Researcher: The target is a heavy-metal resistance protein from Tepidimonas taiwanensis, possibly just one domain of it: MGTMATMARWSTAAALVAALAAPAAWAYGGKGMHGPMGMDGGPMMGAPMMEDGARRERMLERMAERLQLKPEQREQVRALAERSAQAMRPLHEEMRQLREEQRKLWQAPQLDEAAIAALRERTLRLHERIVTQREQAMLEMARILTPEQRQRMAQGFGEHRRHGHHGPAR

The starting minibinder is: SEEEDEEIDEMFDQAHEKIKEVIERRFGDSISEEEKEILVMQLYMLLFLPMLQNGFDADDDEEVDRKVEEFLDDIL

Structure prediction before any mutation:
Amino acid sequence: MGTMATMARWSTAAALVAALAAPAAWAYGGKGMHGPMGMDGGPMMGAPMMEDGARRERMLERMAERLQLKPEQREQVRALAERSAQAMRPLHEEMRQLREEQRKLWQAPQLDEAAIAALRERTLRLHERIVTQREQAMLEMARILTPEQRQRMAQGFGEHRRHGHHGPAR
Amino acid sequence: SEEEDEEIDEMFDQAHEKIKEVIERRFGDSISEEEKEILVMQLYMLLFLPMLQNGFDADDDEEVDRKVEEFLDDIL
Repeated sequence: MGTMATMARWSTAAALVAALAAPAAWAYGGKGMHGPMGMDGGPMMGAPMMEDGARRERMLERMAERLQLKPEQREQVRALAERSAQAMRPLHEEMRQLREEQRKLWQAPQLDEAAIAALRERTLRLHERIVTQREQAMLEMARILTPEQRQRMAQGFGEHRRHGHHGPAR
Repeated sequence: SEEEDEEIDEMFDQAHEKIKEVIERRFGDSISEEEKEILVMQLYMLLFLPMLQNGFDADDDEEVDRKVEEFLDDIL
């Protein structure tokens, strides 16, 4: 009887930890080699900060309207997004390098087991840094928002659900 | 433009709905509604910053769903 409630609490904690650890495949541009996602930009991990600053600003503007951010909160979110991207970019670049090294080691005619084990250790430490950066960024975001704004985020940014059915205008 | 605003709003709504759907599918009977709301908030905060920085085609519904699903499948 109480087992389900106990499992639910442990599952919630495990889900949060796993979410912080999740690989950022789309932050890596992990769409493979021919997503039509803005062309040559598809492969670069977190790279296209300069790709379209206008679109980034529109996204921030839409978020600010939906969460009712004050102007200073909007600036704090913008600065946080920039700091987070700057902190994550070298981590994503190193992860890509480690994946390339892994491919070389496993395709080699002779398997260098000591090098494979060392690569695993480096990858685990890098993953820990990624998780730490994600958690720090999430906590900073939470501190910028009021409790009411955090609740709006949980509920889909307020009550204005999209029923619009005009088809994607593209 | 207003068309871009609608696409971006739709992307936010779609990502939110996908997160809720995955949480319900994986934990629906195991956690309370309050716990689900907390998870939705946390997962959306976790995804929003890279979404803002990396961008993706807001008018490609399948890409938004796929990226959110891939992220959550890796962790759940």

Modeller: Every structure and outcome here is a computed prediction, with no laboratory measurement behind it.

Researcher: The first mutant is E to Q at binder position 35, in helix 2, where the glutamate grazes target A8, R9 and T12. How does that affect the bound state?

Modeller: Its predicted stability is essentially unaltered. The pose shifts and Q35 holds no lasting contact, so the original charge seems to contribute little. The starting design remains the running best.

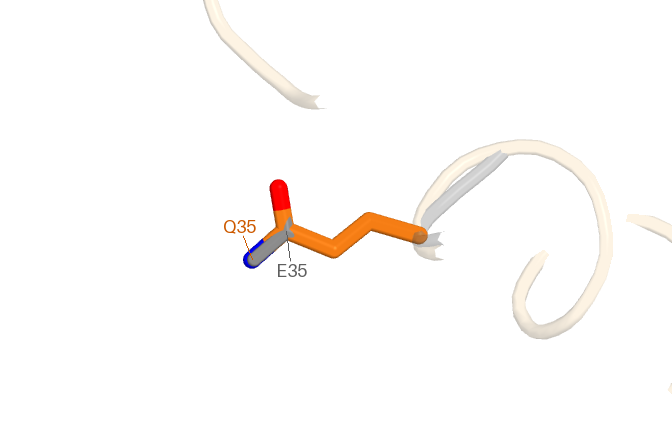
E to Q at position 35, with the old binder laid onto the new pose and no target residue near enough to draw; close-ups show old side chains in gray, new ones in orange and target residues in blue. The close-ups each come from a single predicted structure, whose polar contacts are dashed; a bond that most other predictions lack is treated as absent in the text.

Researcher: Next come M to I at position 45 and I to V at position 75. M45, in helix 2, rests against target M138, M141, A142 and M153, and I75, in helix 3, against target A18, A19 and A22. Can this mutant out-bind the running best?

Modeller: Yes, it is predicted to, and both substitutions are carried forward. The pose shifts, with I45 still against all three methionines, V75 now beside target R134, and binder D74 forming a salt bridge with that arginine. A stiffer, branched side chain may suit the flexible methionine patch, but neither substitution can be credited alone.

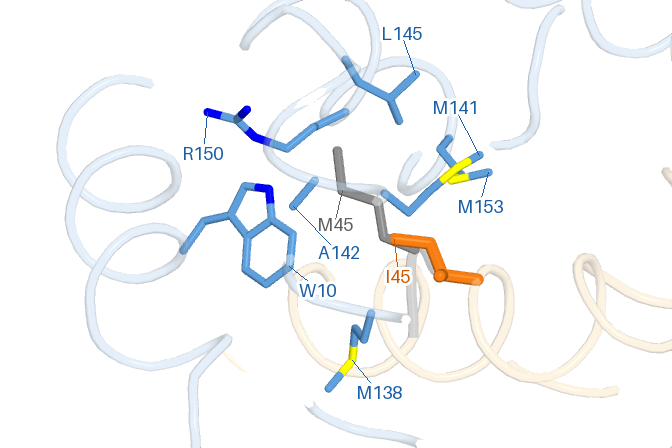
M to I at position 45, with target W10, M138, M141, A142, L145, R150 and M153.

Researcher: Take M to K at position 41, in helix 2, where the methionine lies against target A154. How does the affinity compare?

Modeller: It is predicted to fall far short of the running best. The mutant has no reliable pose, so its contacts cannot be read. Plausibly, lysine brings a charge to a spot that prefers a nonpolar side chain, close to the positive target R150.

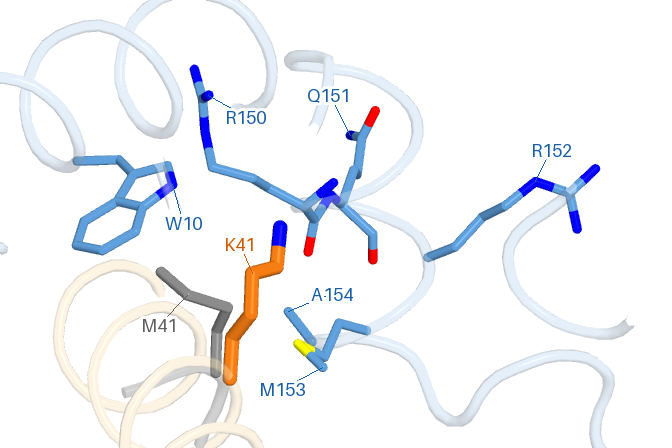
M to K at position 41, laid onto the earlier design's pose, with target W10, R150, Q151, R152, M153 and A154.

Researcher: In helix 1, consider E to D at position 3 with D to N at position 13. E3 has no stable contact, while D13 makes a salt bridge with target R66. What is the expected outcome?

Modeller: Binding is likely comparable, so neither is kept. D3 stays out of contact, and N13 hydrogen-bonds to R66. A neutral polar partner may be enough there, perhaps because binder D9 can also pair with that arginine.

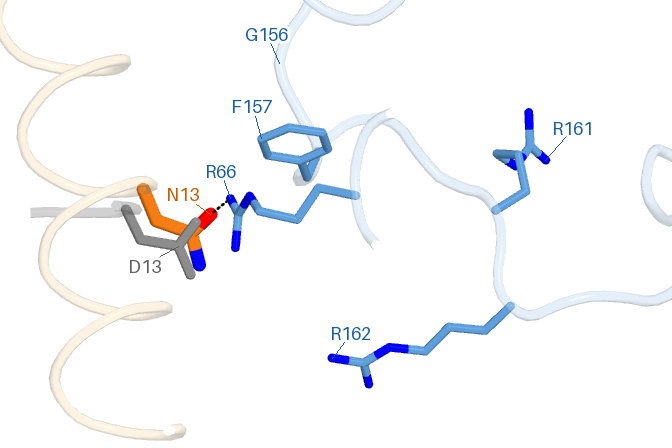
D to N at position 13, with target R66, G156, F157, R161 and R162.

Researcher: Does binding get worse or better with M to Y at position 51? This helix 2 methionine touches target M59.

Modeller: Worse, the prediction says. Y51 still touches M59, but the pose shifts. A rigid ring may adapt less well than a flexible chain, though the contacts don't establish why.

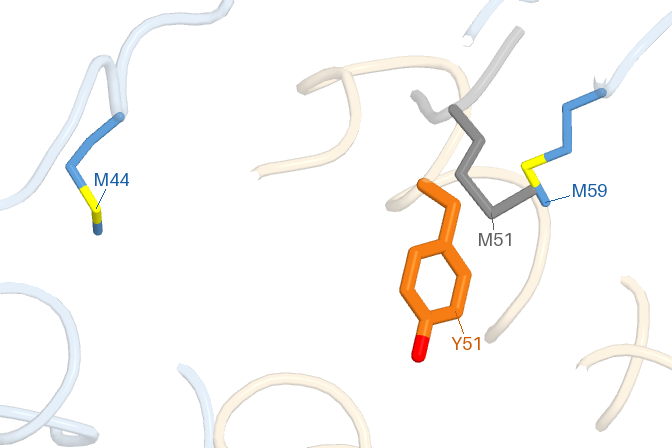
M to Y at position 51, with target M44 and M59.

Researcher: What does E to A at position 34 do to the bound state? The glutamate, in helix 2, only brushes target M1, G2 and A5.

Modeller: The modelled stability stays about the same, and the substitution is not kept. A34 loses those faint contacts, and in the shifted pose binder E37 hydrogen-bonds to target Q155. Position 34 appears peripheral.

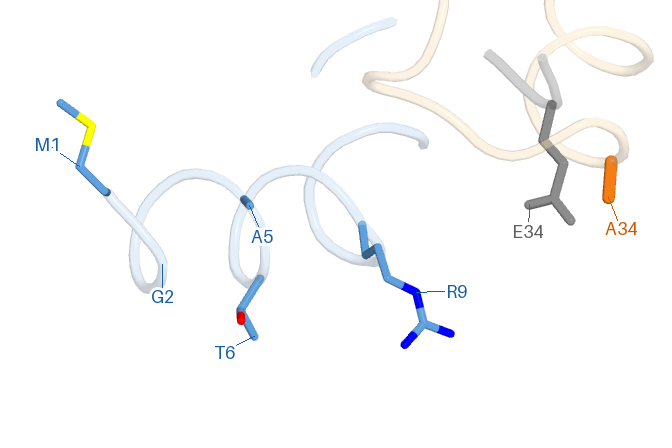
E to A at position 34, with target M1, G2, A5, T6 and R9.

Researcher: In the running best, E37 of helix 2 lightly touches target A154 and Q155. Can E to H at position 37 bind more tightly?

Modeller: No, the prediction is a tie. H37 settles more fully against both residues, while binder E4 loses its salt bridge with target R55. The changes may offset each other, or both may matter little.

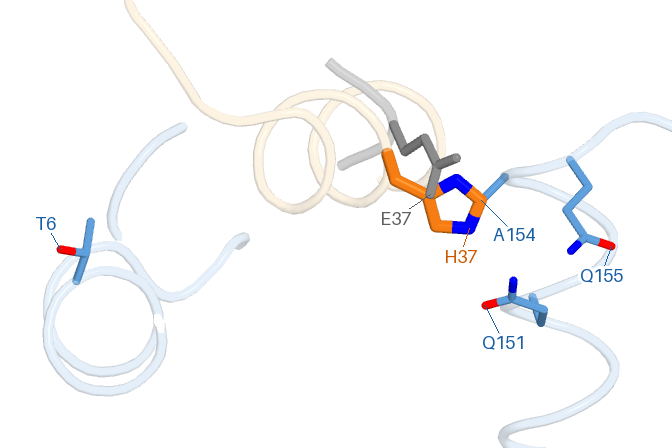
E to H at position 37, with target T6, Q151, A154 and Q155.

Researcher: Now Q to A at position 53, in helix 2, where the glutamine lies along target A81, E82 and A85. How does its affinity compare?

Modeller: It is predicted to outperform the running best by a wide margin, and takes its place. The pose shifts, and A53 keeps contact with A81 while a backbone hydrogen bond links it to target R56. The small side chain probably lets the helix seat more comfortably, without the cost of burying a polar amide.

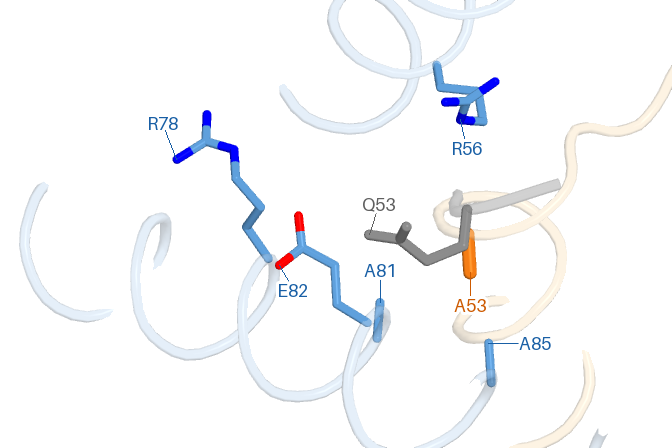
Q to A at position 53, with target R56, R78, A81, E82 and A85.

Researcher: What is expected from E to I at position 17? This helix 1 glutamate has no persistent contact with the target.

Modeller: Binding is likely to be severely impaired. I17 makes no lasting contact either, yet the pose shifts. Binder E4 loses its salt bridge with target R55, binder H16 its hydrogen bond to the backbone of target M153, and binder Y44 its contact with target M63. New contacts, such as binder L52 with target M63, apparently don't compensate. The effect seems indirect, perhaps because isoleucine disturbs how helix 1 sits.

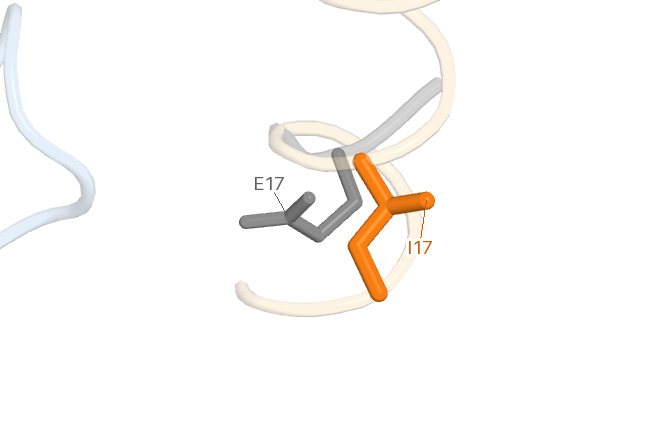
E to I at position 17, with the old binder laid onto the new pose and no target residue near enough to draw.

Researcher: P50, in helix 2, has no regular target contact in the running best. Is binding worse or better with P to H at position 50?

Modeller: Better, according to the prediction, and this becomes the running best. H50 also stays out of regular contact, but the pose shifts. Binder I31 meets target L16 and binder F48 meets target L60, while some contacts go, including the hydrogen bond between binder A53 and target R56. Proline interrupts helical hydrogen bonding, so removing it may matter more than adding histidine.

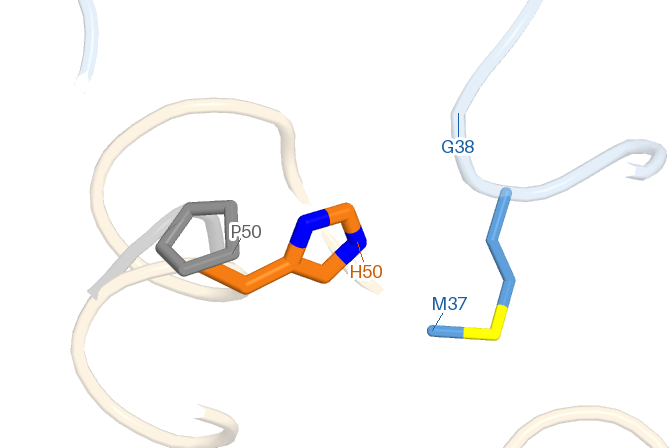
P to H at position 50, with target M37 and G38.

Researcher: Next, helix 2 takes M to K at position 41 together with L to M at position 52. M41 now touches target W10, R150 and A154. L52 touches target M59, L60 and A81, with a backbone hydrogen bond to target R56. What happens to the bound state?

Modeller: It is predicted to be strongly destabilised. K41 keeps the same neighbours but puts its positive charge near R150, and binder V40 loses contact with target A154. M52 keeps the hydrogen bond and trades contact with M59 for R56. Lysine is the likelier cause, given its earlier result alone, and the effect of M52 remains unknown.

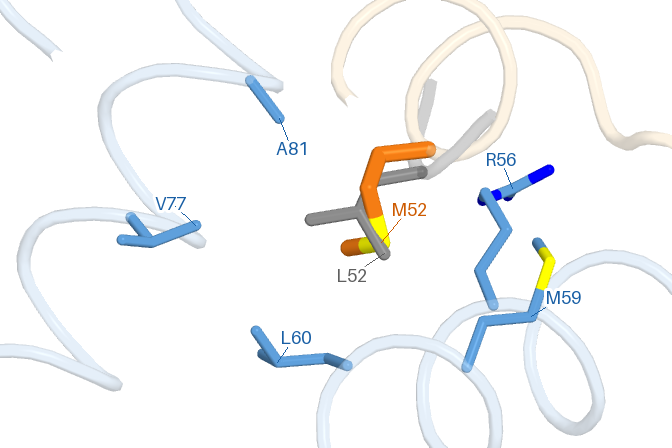
L to M at position 52, with target R56, M59, L60, V77 and A81.

Researcher: Can L to F at position 39 with F to Y at position 56 out-bind the running best? L39, in helix 2, touches target V17, and F56, in a loop, skims target R55 and M59.

Modeller: No, it falls short in the prediction. F39 reaches target L16 as well as V17, while Y56 remains marginal. The pose shifts, and binder I31 and L52 lose contact with target L16 and M59, respectively. The ring at 39 may crowd its site, but the two substitutions cannot be separated.

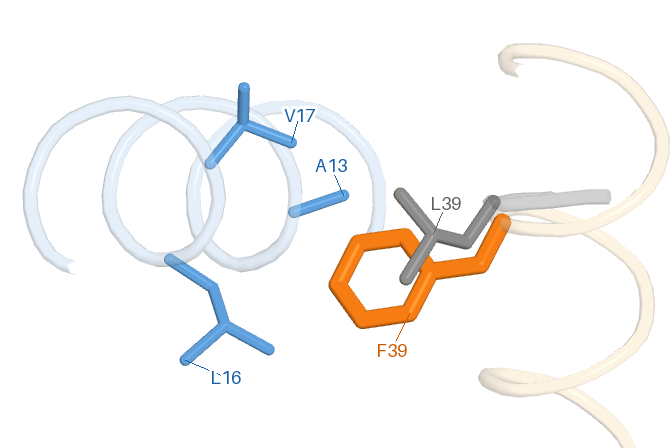
L to F at position 39, with target A13, L16 and V17.

Researcher: How does affinity compare with M to W at position 41, replacing the methionine against target W10, R150 and A154?

Modeller: The predicted affinity closely matches the running best, which stays. W41 covers target A142, R150, M153 and A154, while binder H16 loses its hydrogen bonds to the backbone of target M153 and G156. Since bulky tryptophan is tolerated, the trouble with lysine looks like charge rather than size.

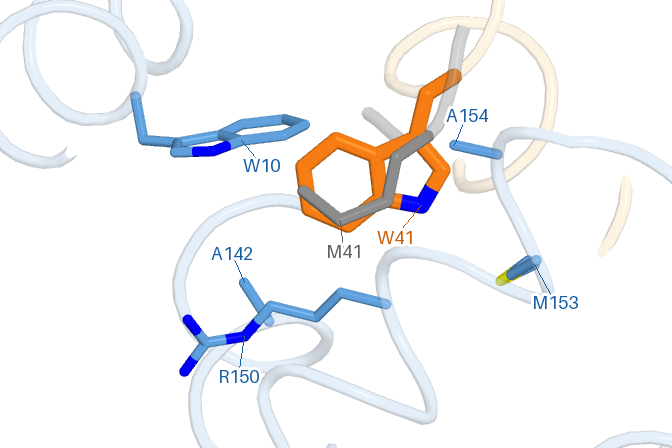
M to W at position 41, with target W10, A142, R150, M153 and A154.

Researcher: What is expected from L to M at position 39, where the leucine touches target V17?

Modeller: Likely comparable binding, so leucine stays. M39 only grazes target L16, and binder I31 loses its contact there. That contact therefore seems dispensable, and its loss alone probably doesn't explain the mutant carrying F39 and Y56.

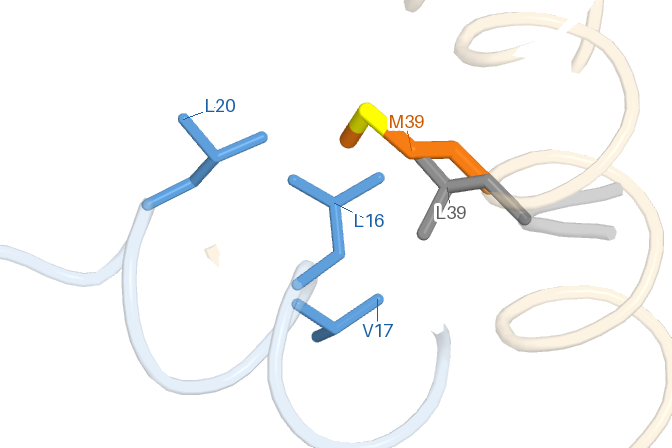
L to M at position 39, with target L16, V17 and L20.

Researcher: E70, in helix 3, just reaches target P36. Does E to Y at position 70 make binding worse or better?

Modeller: Neither, by the prediction. Y70 only brushes target G32 and H34. This glycine-rich stretch is probably too flexible to give the ring a firm seat.

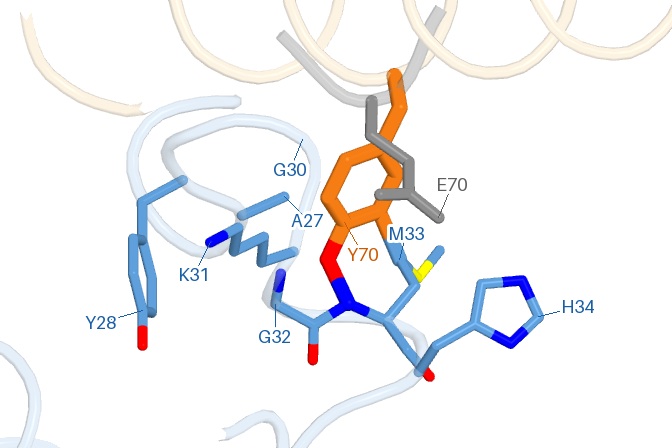
E to Y at position 70, with target A27, Y28, G30, K31, G32, M33 and H34.

Researcher: How does D to E at position 5 affect the bound state? This helix 1 aspartate forms a salt bridge with target R58 and leans on target R62.

Modeller: Its computed stability is about unchanged. The longer E5 moves the salt bridge to R62, and binder I31 loses contact with target L16. Either acid seems able to find a partner among these arginines.

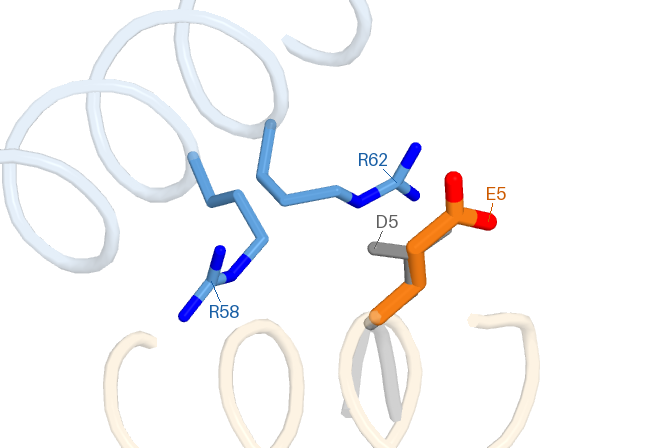
D to E at position 5, with target R58 and R62.

Researcher: Which design is best overall?

Modeller: The one with M to I at position 45, P to H at 50, Q to A at 53 and I to V at 75. It is predicted to bind far better than the start, with a confidently modelled interface: SEEEDEEIDEMFDQAHEKIKEVIERRFGDSISEEEKEILVMQLYILLFLHMLANGFDADDDEEVDRKVEEFLDDVL

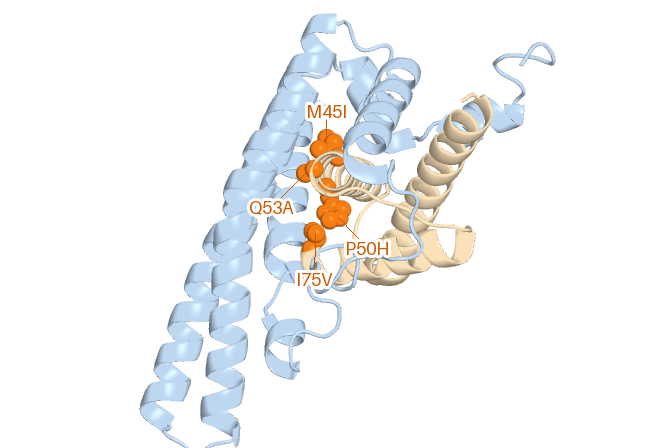
The whole final complex, with the target in pale blue, the binder in pale orange and side chains that differ from the start as orange spheres.

Researcher: What does this target want from a binder?

Modeller: The predictions favor a largely nonpolar face on helix 2. Binder Y44, I45, L46, F48 and L49 cover a patch including target M63, L80, M138, M141 and M153, while binder M51 and L52 meet target M59. From helix 1, I8, M11 and F12 also converge on M59. Around this core, binder E4, D5, D9, D13 and D57 pair with target R55, R58, R62 and R66, and binder D74 with target R134. Many of these roles rest on modelled contacts alone, and the acids at 5 and 13 tolerate close substitutes.

The favored side chains are small alanine at binder position 53, histidine over proline at 50, an uncharged hydrophobic residue at 41, and isoleucine at 45 together with valine at 75. The predictions argue against lysine at 41, tyrosine at 51, F39 combined with Y56, and isoleucine at 17, even though that position lies outside the interface. The substitutions at edge positions 34, 35, 37 and 70 offer no clear predicted gain.